# Redesigning a nanobody against a CBS domain-containing protein

The target is a CBS domain-containing protein from Oxalobacteraceae.

Target sequence: MDKPISTLMSPDVTTVRADDTIEAVGATLRSSGLTFVPVVDAPGDTVLGIISAEDIVRFEGAKRDPASVRAWEICSYKPVEVTADASACDVARLMVERQVHHVVVMDEDSLVGVVSSLDYVKEFIK

Starting nanobody, numbered sequentially along the chain: QVQLVESGGGLVQAGGSLRLSCAASGSISNTFMMGWYRQAPGKERELVAAILSSGKAFYADSVKGRFTISRDNAKNTVYLQMNSLKPEDTAVYYCNFLVEVPDSFGSETIEYWGKGTPVTVSS

Predicted starting complex, target first:
Amino acid sequence: MDKPISTLMSPDVTTVRADDTIEAVGATLRSSGLTFVPVVDAPGDTVLGIISAEDIVRFEGAKRDPASVRAWEICSYKPVEVTADASACDVARLMVERQVHHVVVMDEDSLVGVVSSLDYVKEFIK
Amino acid sequence: QVQLVESGGGLVQAGGSLRLSCAASGSISNTFMMGWYRQAPGKERELVAAILSSGKAFYADSVKGRFTISRDNAKNTVYLQMNSLKPEDTAVYYCNFLVEVPDSFGSETIEYWGKGTPVTVSS
Repeated sequence: MDKPISTLMSPDVTTVRADDTIEAVGATLRSSGLTFVPVVDAPGDTVLGIISAEDIVRFEGAKRDPASVRAWEICSYKPVEVTADASACDVARLMVERQVHHVVVMDEDSLVGVVSSLDYVKEFIK
Repeated sequence: QVQLVESGGGLVQAGGSLRLSCAASGSISNTFMMGWYRQAPGKERELVAAILSSGKAFYADSVKGRFTISRDNAKNTVYLQMNSLKPEDTAVYYCNFLVEVPDSFGSETIEYWGKGTPVTVSS
């Protein structure tokens, strides 16, 4: 699998806004069937972080009001970022090393895609 | 080696003001985000304010309008101006820097924490 990560990534990236409520974030995850979503301040802006379905579950366990808490308050601020021309093999190795299931793909400060472990599984079965 | 050094905490009467500072000792280059967290006795640590390298700031609803976060990139320093202080603001305040460093495929983020500065607001 020695090809650019851009060939495996999902380029139609669903995002949420930093000021979106957790209620809205949860609805976005459910309606799109996604297990995670990048958080941005505005469309085309820097990725602030990510929110996963696991983060929503943890949030619900804390019994806070999802209508009063914003995405920027609970997101994971340290997303693993890779460049679009990074080797897919190197990105997979990085995902294992960092114990993450998702990375964001950047091209000169622009979010251009996301990659999940499932994207690798899809590639494997081609 | 980078250390974050907080200052400006202390005891203040309700309605008063304090200004917290947090400076990096050592050389750092790309600080993606600087933030202030607080932890009151018996409560979980909460993020109260954050500021991006662009200058965009975010505030928890409990402090919005009363607290102002700012950063001085030349000094690698973050500030928190706390006005109209309430007893509920009593906590240990921690600064946090998220620093981006380049690597062979993009960037890695390194997180630094201060040791905390106590703030007590008396009624």

All structures and binding effects here are computed, not measured, and could be mistaken.

## Round 1: T109A

What does T109A do to the interaction with the target? Nothing notable; the predicted interaction holds. In the binder's CDR3 loop, Thr109 only grazes the target's Lys78. Alanine rests against that lysine, but the closer contact brings no clear benefit, and the starting design remains the incumbent.

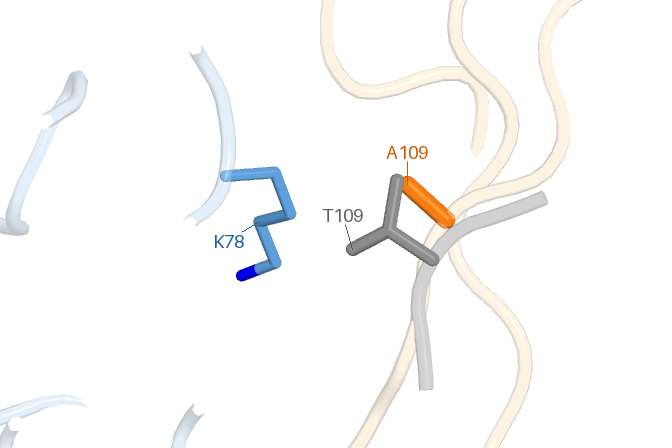
T109A beside target Lys78, with the old side chain gray, the new one orange and the target blue. These views use one predicted model apiece and draw its polar contacts as dashes; only those that persist from model to model count as bonds in the text.

## Round 2: K56S

Is K56S bad news for binding? It is predicted to be neither good nor bad. In CDR2, Lys56 lies against the target's Asp41. Serine hydrogen-bonds to that aspartate instead, and binder Leu52 now touches it too. One contact seems to replace another, so Lys56 stays.

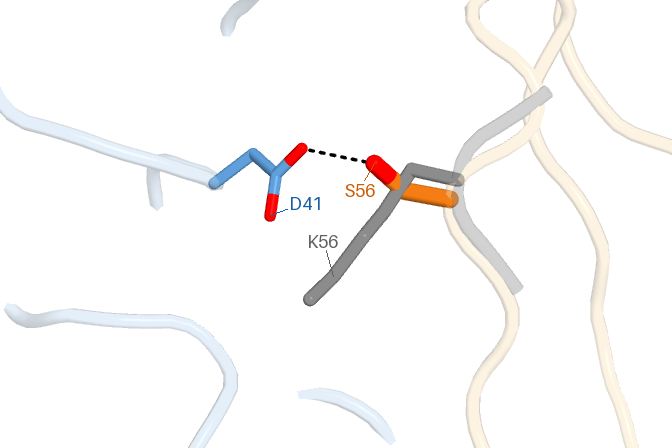
K56S next to target Asp41.

## Round 3: F105L, G106Y and E108Y

Would F105L, G106Y and E108Y together compromise the binder's hold? Unlikely; the modelled hold tightens, and this becomes the incumbent.

All three sit in CDR3. Phe105 touches the target's Leu94, whereas leucine meets Asp90 on the same helix. Gly106 has no lasting contact, but tyrosine lies against target Val80, Leu94 and Arg98, hydrogen-bonding to the arginine. Glu108 only brushes Arg98, while Tyr108 settles against it. Aromatic rings suit both aliphatic side chains and arginine's flat end, though no single substitution can take the credit.

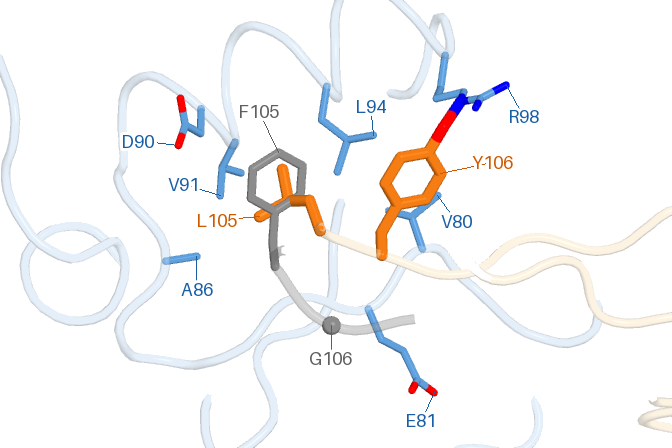
F105L and G106Y among target Val80, Asp90, Leu94, Arg98 and their neighbors.

## Round 4: D103E

Can the D103E variant out-bind the incumbent? No, the prediction is a tie. Asp103 in CDR3 forms a salt bridge with target Arg98, while the longer glutamate finds no regular partner. Binder Phe32 also loses touch with target Tyr77. The bridge appears dispensable, but the incumbent keeps its aspartate.

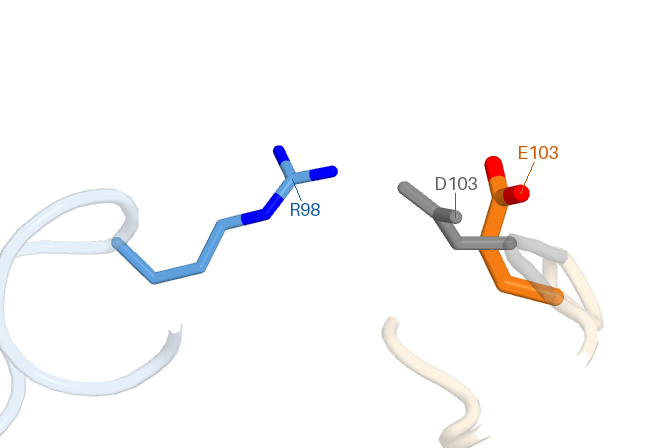
D103E near target Arg98.

## Round 5: S107A

How does S107A affect the interaction? The computed interaction barely changes. Ser107 in CDR3 skims the target from Lys78 to Glu81. Alanine gives up those faint contacts, and binder Phe32 again leaves target Tyr77. The serine hydroxyl seems to contribute little, and the substitution is set aside.

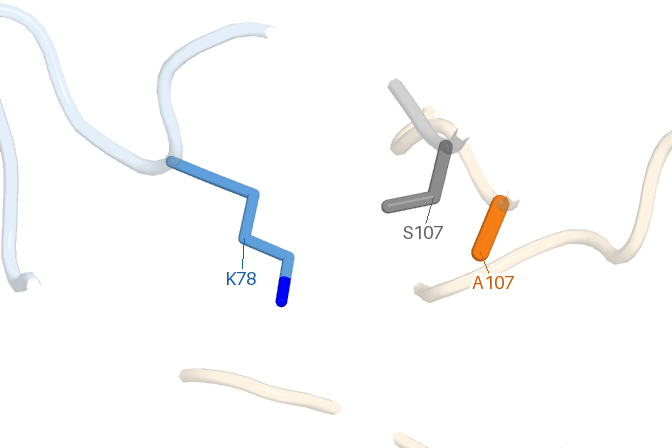
S107A near target Lys78.

## Round 6: F58V

Does F58V spell trouble for binding? Yes, predicted binding is far worse, and Phe58 stays. This CDR2 ring sits against the target's Ala18 and helical Trp72. With valine, the binder cannot be placed reliably, so its new contacts are unknown. Valine is hydrophobic too, but probably too short to cover the same surface.

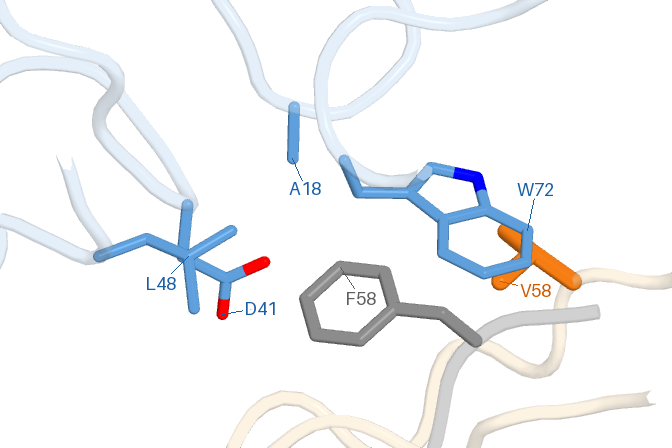
F58V with target Ala18, Asp41, Leu48 and Trp72.

## Round 7: L105Y

Is L105Y likely to weaken the hold? No, the predicted hold stays about the same, so leucine is retained. Leu105 touches target Asp90. Tyrosine also reaches Ala86, hydrogen-bonds to Asp90's backbone, and pairs its own backbone with that of Thr83. Meanwhile, binder Tyr106 trades target Val80 for Val82, and binder Phe32 loses target Tyr77. More hydrogen bonds need not add up to a gain.

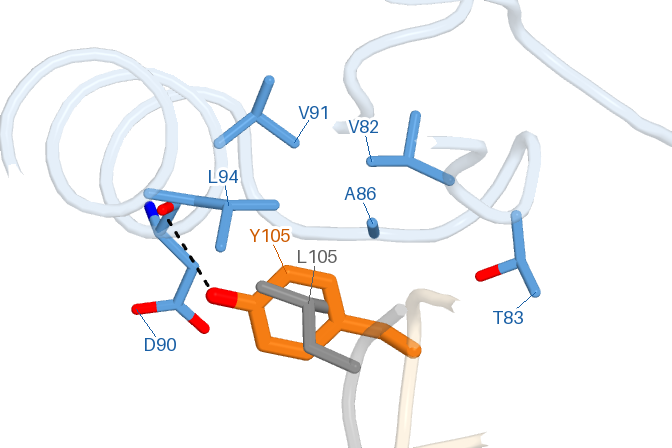
L105Y among target Val82, Thr83, Ala86, Asp90, Val91 and Leu94.

## Round 8: F58T

Can F58T beat the incumbent? No, it falls far short in the prediction and is dropped. Threonine replaces the ring that meets target Ala18 and Trp72, and again no trustworthy binding arrangement emerges. Valine and threonine are similar in shape but differ in polarity, so the missing ring is the likelier problem.

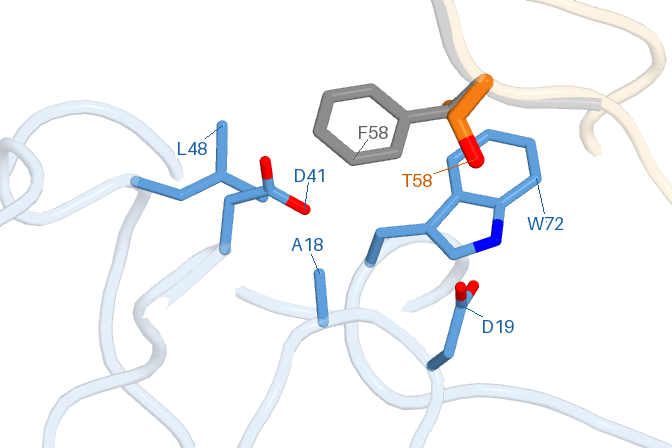
F58T laid onto the earlier design's pose, with target Ala18, Asp19, Asp41, Leu48 and Trp72.

## Round 9: L105W

What does L105W do to the interaction? It tightens the predicted interaction, giving a new incumbent. Where leucine meets only target Asp90, tryptophan spreads across Val82, Ala86, Asp90, Val91 and Leu94, with a backbone hydrogen bond to Thr83. Tyrosine makes that bond without a gain, so the likelier explanation is broad coverage of a mostly hydrophobic patch between strand and helix.

Elsewhere, binder Tyr106 moves from target Val80 to Val82 and loses its hydrogen bond to Arg98, while binder Phe32 leaves target Tyr77. Framework Glu46 gains a salt bridge with target Arg64, and binder Glu100 comes near the like-charged target Glu81.

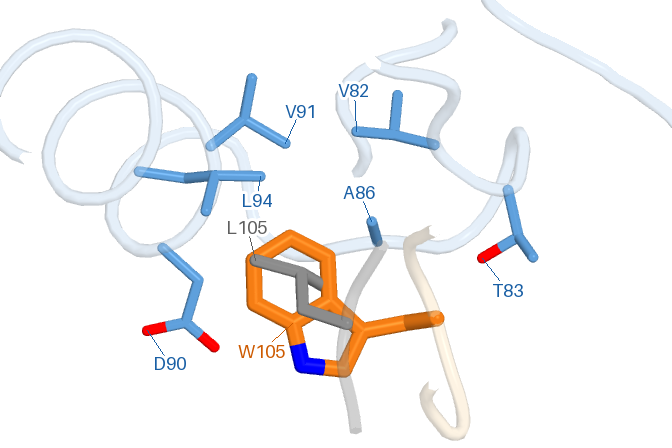
L105W among target Val82, Thr83, Ala86, Asp90, Val91 and Leu94.

## Round 10: T109A

Is T109A bad news on this background? No, the prediction is good news, and Ala109 joins the incumbent. Both threonine and alanine touch target Lys78, so the difference seems to lie nearby. Binder Ser107 gains a hydrogen bond to target Glu81, binder Tyr108 reaches target Val80, and binder Glu100 no longer crowds Glu81. Alanine may let the remodelled loop settle better, an opportunity apparently absent in round 1.

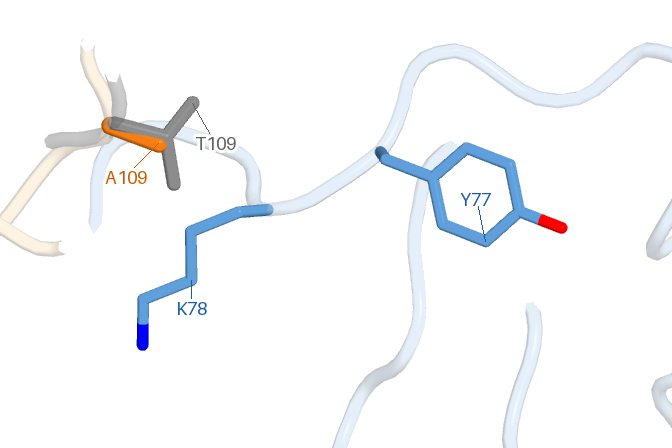
T109A beside target Tyr77 and Lys78.

## Round 11: K56R

Would K56R compromise the hold? Unlikely; the hold is expected to tighten, and the arginine is carried forward. By now Lys56 forms a salt bridge with target Asp41. Arginine bridges both Asp41 and Asp19, and binder Phe58 gains contact with Asp41. Arginine's broad, charged guanidinium group can engage two carboxylates at once, which probably gives it the edge over lysine.

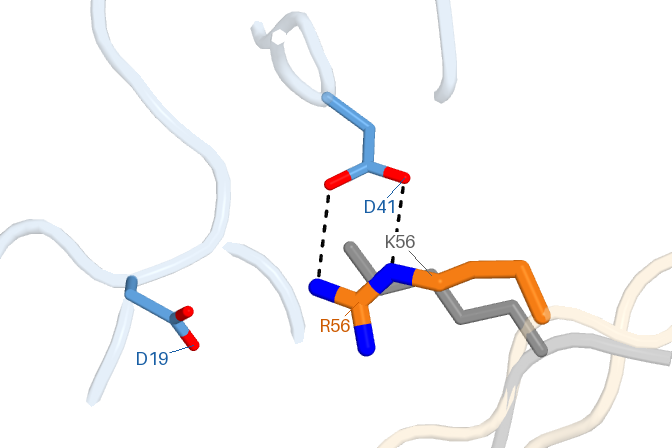
K56R with target Asp19 and Asp41.

## Round 12: V99L

Can the V99L variant outdo the incumbent? No, they tie in the prediction, so valine stays. Neither residue at this CDR3 position keeps contact with the target. Binder Tyr108 loses target Val80 and binder Glu100 approaches target Glu81 again, without a clear cost.

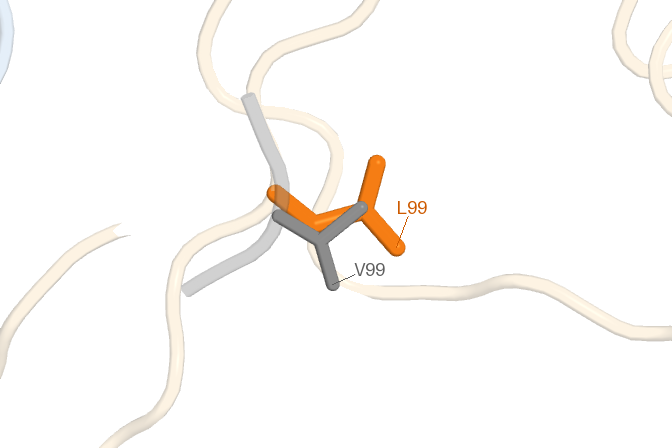
V99L, with no target residue close enough to draw.

## Round 13: Y108W

What effect does Y108W have on the interaction? Little, according to the prediction. Tyr108 touches target Val80 and Arg98, while tryptophan keeps only Arg98. Either ring seems adequate beside the arginine, and the incumbent keeps tyrosine.

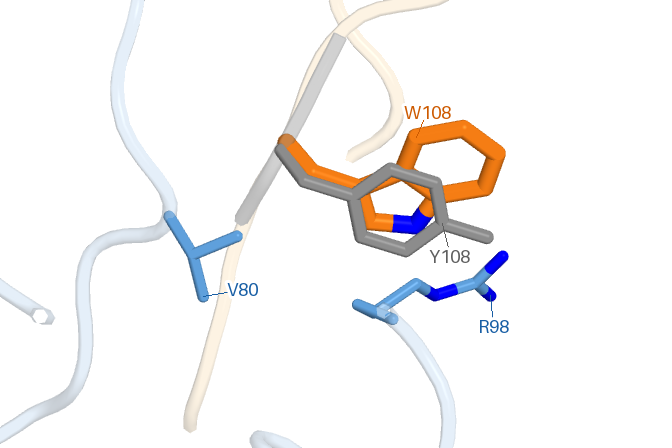
Y108W with target Val80 and Arg98.

## Round 14: Y59L

Does Y59L bode ill for binding? Predicted binding is neither helped nor harmed. Tyrosine and leucine at this CDR2 position both just graze target Trp72. Unlike its neighbor Phe58, binder Tyr59 appears peripheral, and it is left in place.

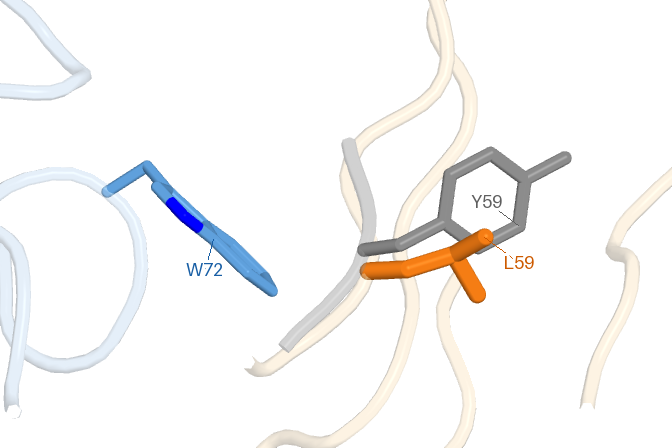
Y59L near target Trp72.

## Round 15: S53G, V99L and S104G

Might S53G, V99L and S104G together loosen the hold? Probably not; the computed hold is about the same, and the incumbent stands. Positions 53 in CDR2 and 99 in CDR3 make no sustained target contact before or after. Gly104 loses serine's faint touch on target Thr83. The shifts at binder Glu100 and Tyr108 repeat those of V99L alone.

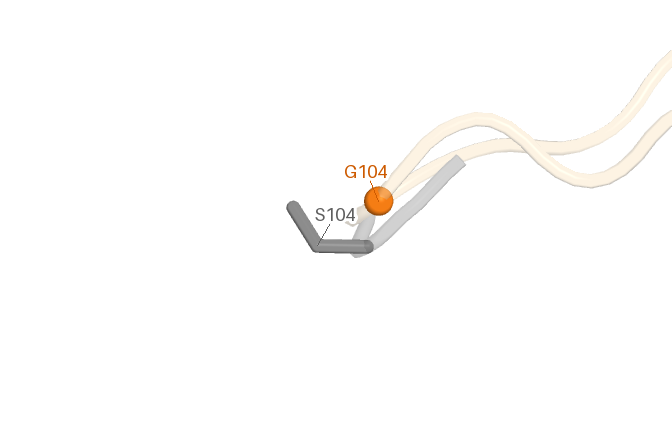
S104G, with no target residue close enough to draw.

## Round 16: R56K, W105F and A109T

Can a variant with R56K, W105F and A109T out-bind the incumbent? No, it is predicted to fall far short and is discarded.

Lys56 still touches target Asp41 but lacks arginine's salt bridges. Phe105 reaches the same residues as tryptophan, with a smaller ring, and Thr109 still meets target Lys78. Binder Phe58 loses target Asp41 and Leu48, binder Tyr108 loses target Val80, and binder Glu100 nears target Glu81, although binder Tyr106 regains its hydrogen bond to target Arg98. The decline agrees with the earlier gains at these positions but cannot be pinned on one substitution.

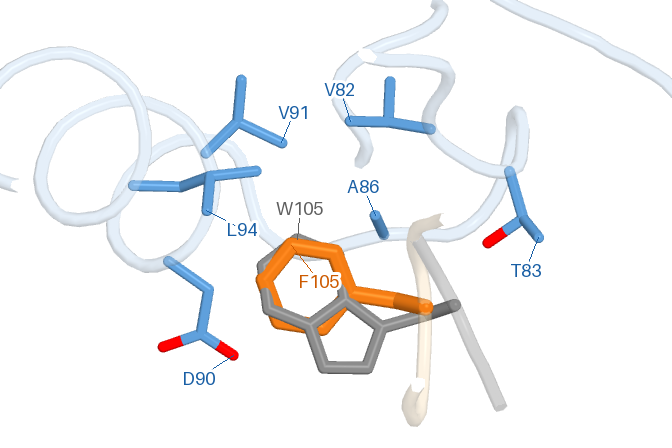
W105F among target Val82, Thr83, Ala86, Asp90, Val91 and Leu94.

## Round 17: A109R

How does A109R change the interaction? On balance, the predicted interaction holds steady, and alanine stays. Ala109 touches only target Lys78. Arginine adds contact with Pro79, hydrogen bonds to the backbones of Val47, Leu48 and Tyr77, and a salt bridge with Glu81. Binder Glu111 also bridges to target Lys78.

However, the binder's Phe32 and Glu100 lose Lys78, Phe58 loses target Leu48, and Glu100 nears target Glu81. These changes, plus the cost of stripping water from arginine, may offset the new bonds.

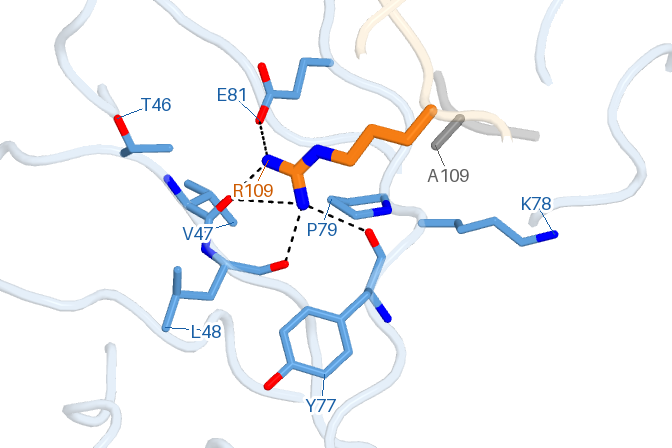
A109R with target Val47, Leu48, Tyr77, Lys78, Pro79 and Glu81.

## Round 18: S104P

Is S104P bad news for binding? The prediction is neutral, so serine stays. Serine and proline both make only glancing contact with target Thr83. This CDR3 position seems to tolerate a more rigid backbone without profiting from it.

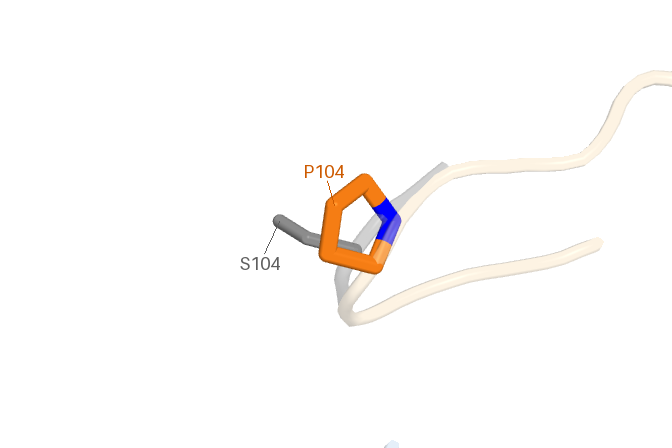
S104P, with no target residue close enough to draw.

## What this target wants

The best design is the incumbent from round 11, carrying K56R, F105W, G106Y, E108Y and T109A. It is predicted to bind far better than the start, with a confidently modelled interface.

Final sequence: QVQLVESGGGLVQAGGSLRLSCAASGSISNTFMMGWYRQAPGKERELVAAILSSGRAFYADSVKGRFTISRDNAKNTVYLQMNSLKPEDTAVYYCNFLVEVPDSWYSYAIEYWGKGTPVTVSS

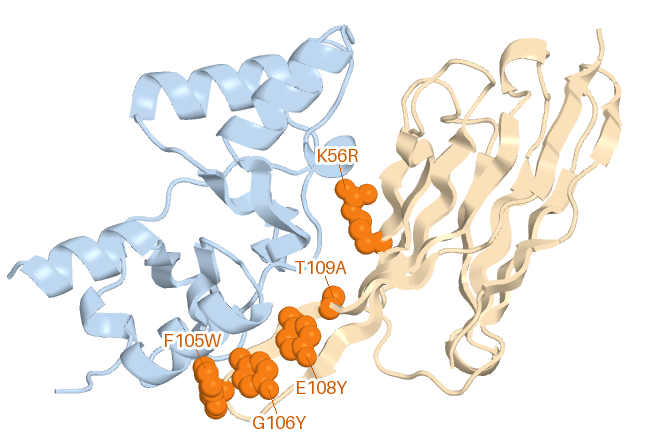
The final complex, with the target pale blue, the binder pale orange and side chains that differ from the start as orange spheres.

In CDR2, the predictions favor Phe58 against the target's Ala18, Leu48 and Trp72, and Arg56 spanning its Asp19 and Asp41. The binder's Met33, Leu47 and Leu98, never varied, cover target Tyr77.

In CDR3, they favor tryptophan at 105 for the patch around target Val82, Val91 and Leu94. Tyr106 and an aromatic residue at 108 extend that coverage toward target Arg98, though their separate contributions are unresolved. With this loop in place, alanine beats threonine at 109, and arginine does about as well as alanine.

The predictions argue against small, branched residues at 58 and against reverting 56, 105 and 109 together. They offer little reward for the changes tried at 53, 59, 99, 103, 104 and 107, or for extra polar bonds that come at the expense of existing contacts.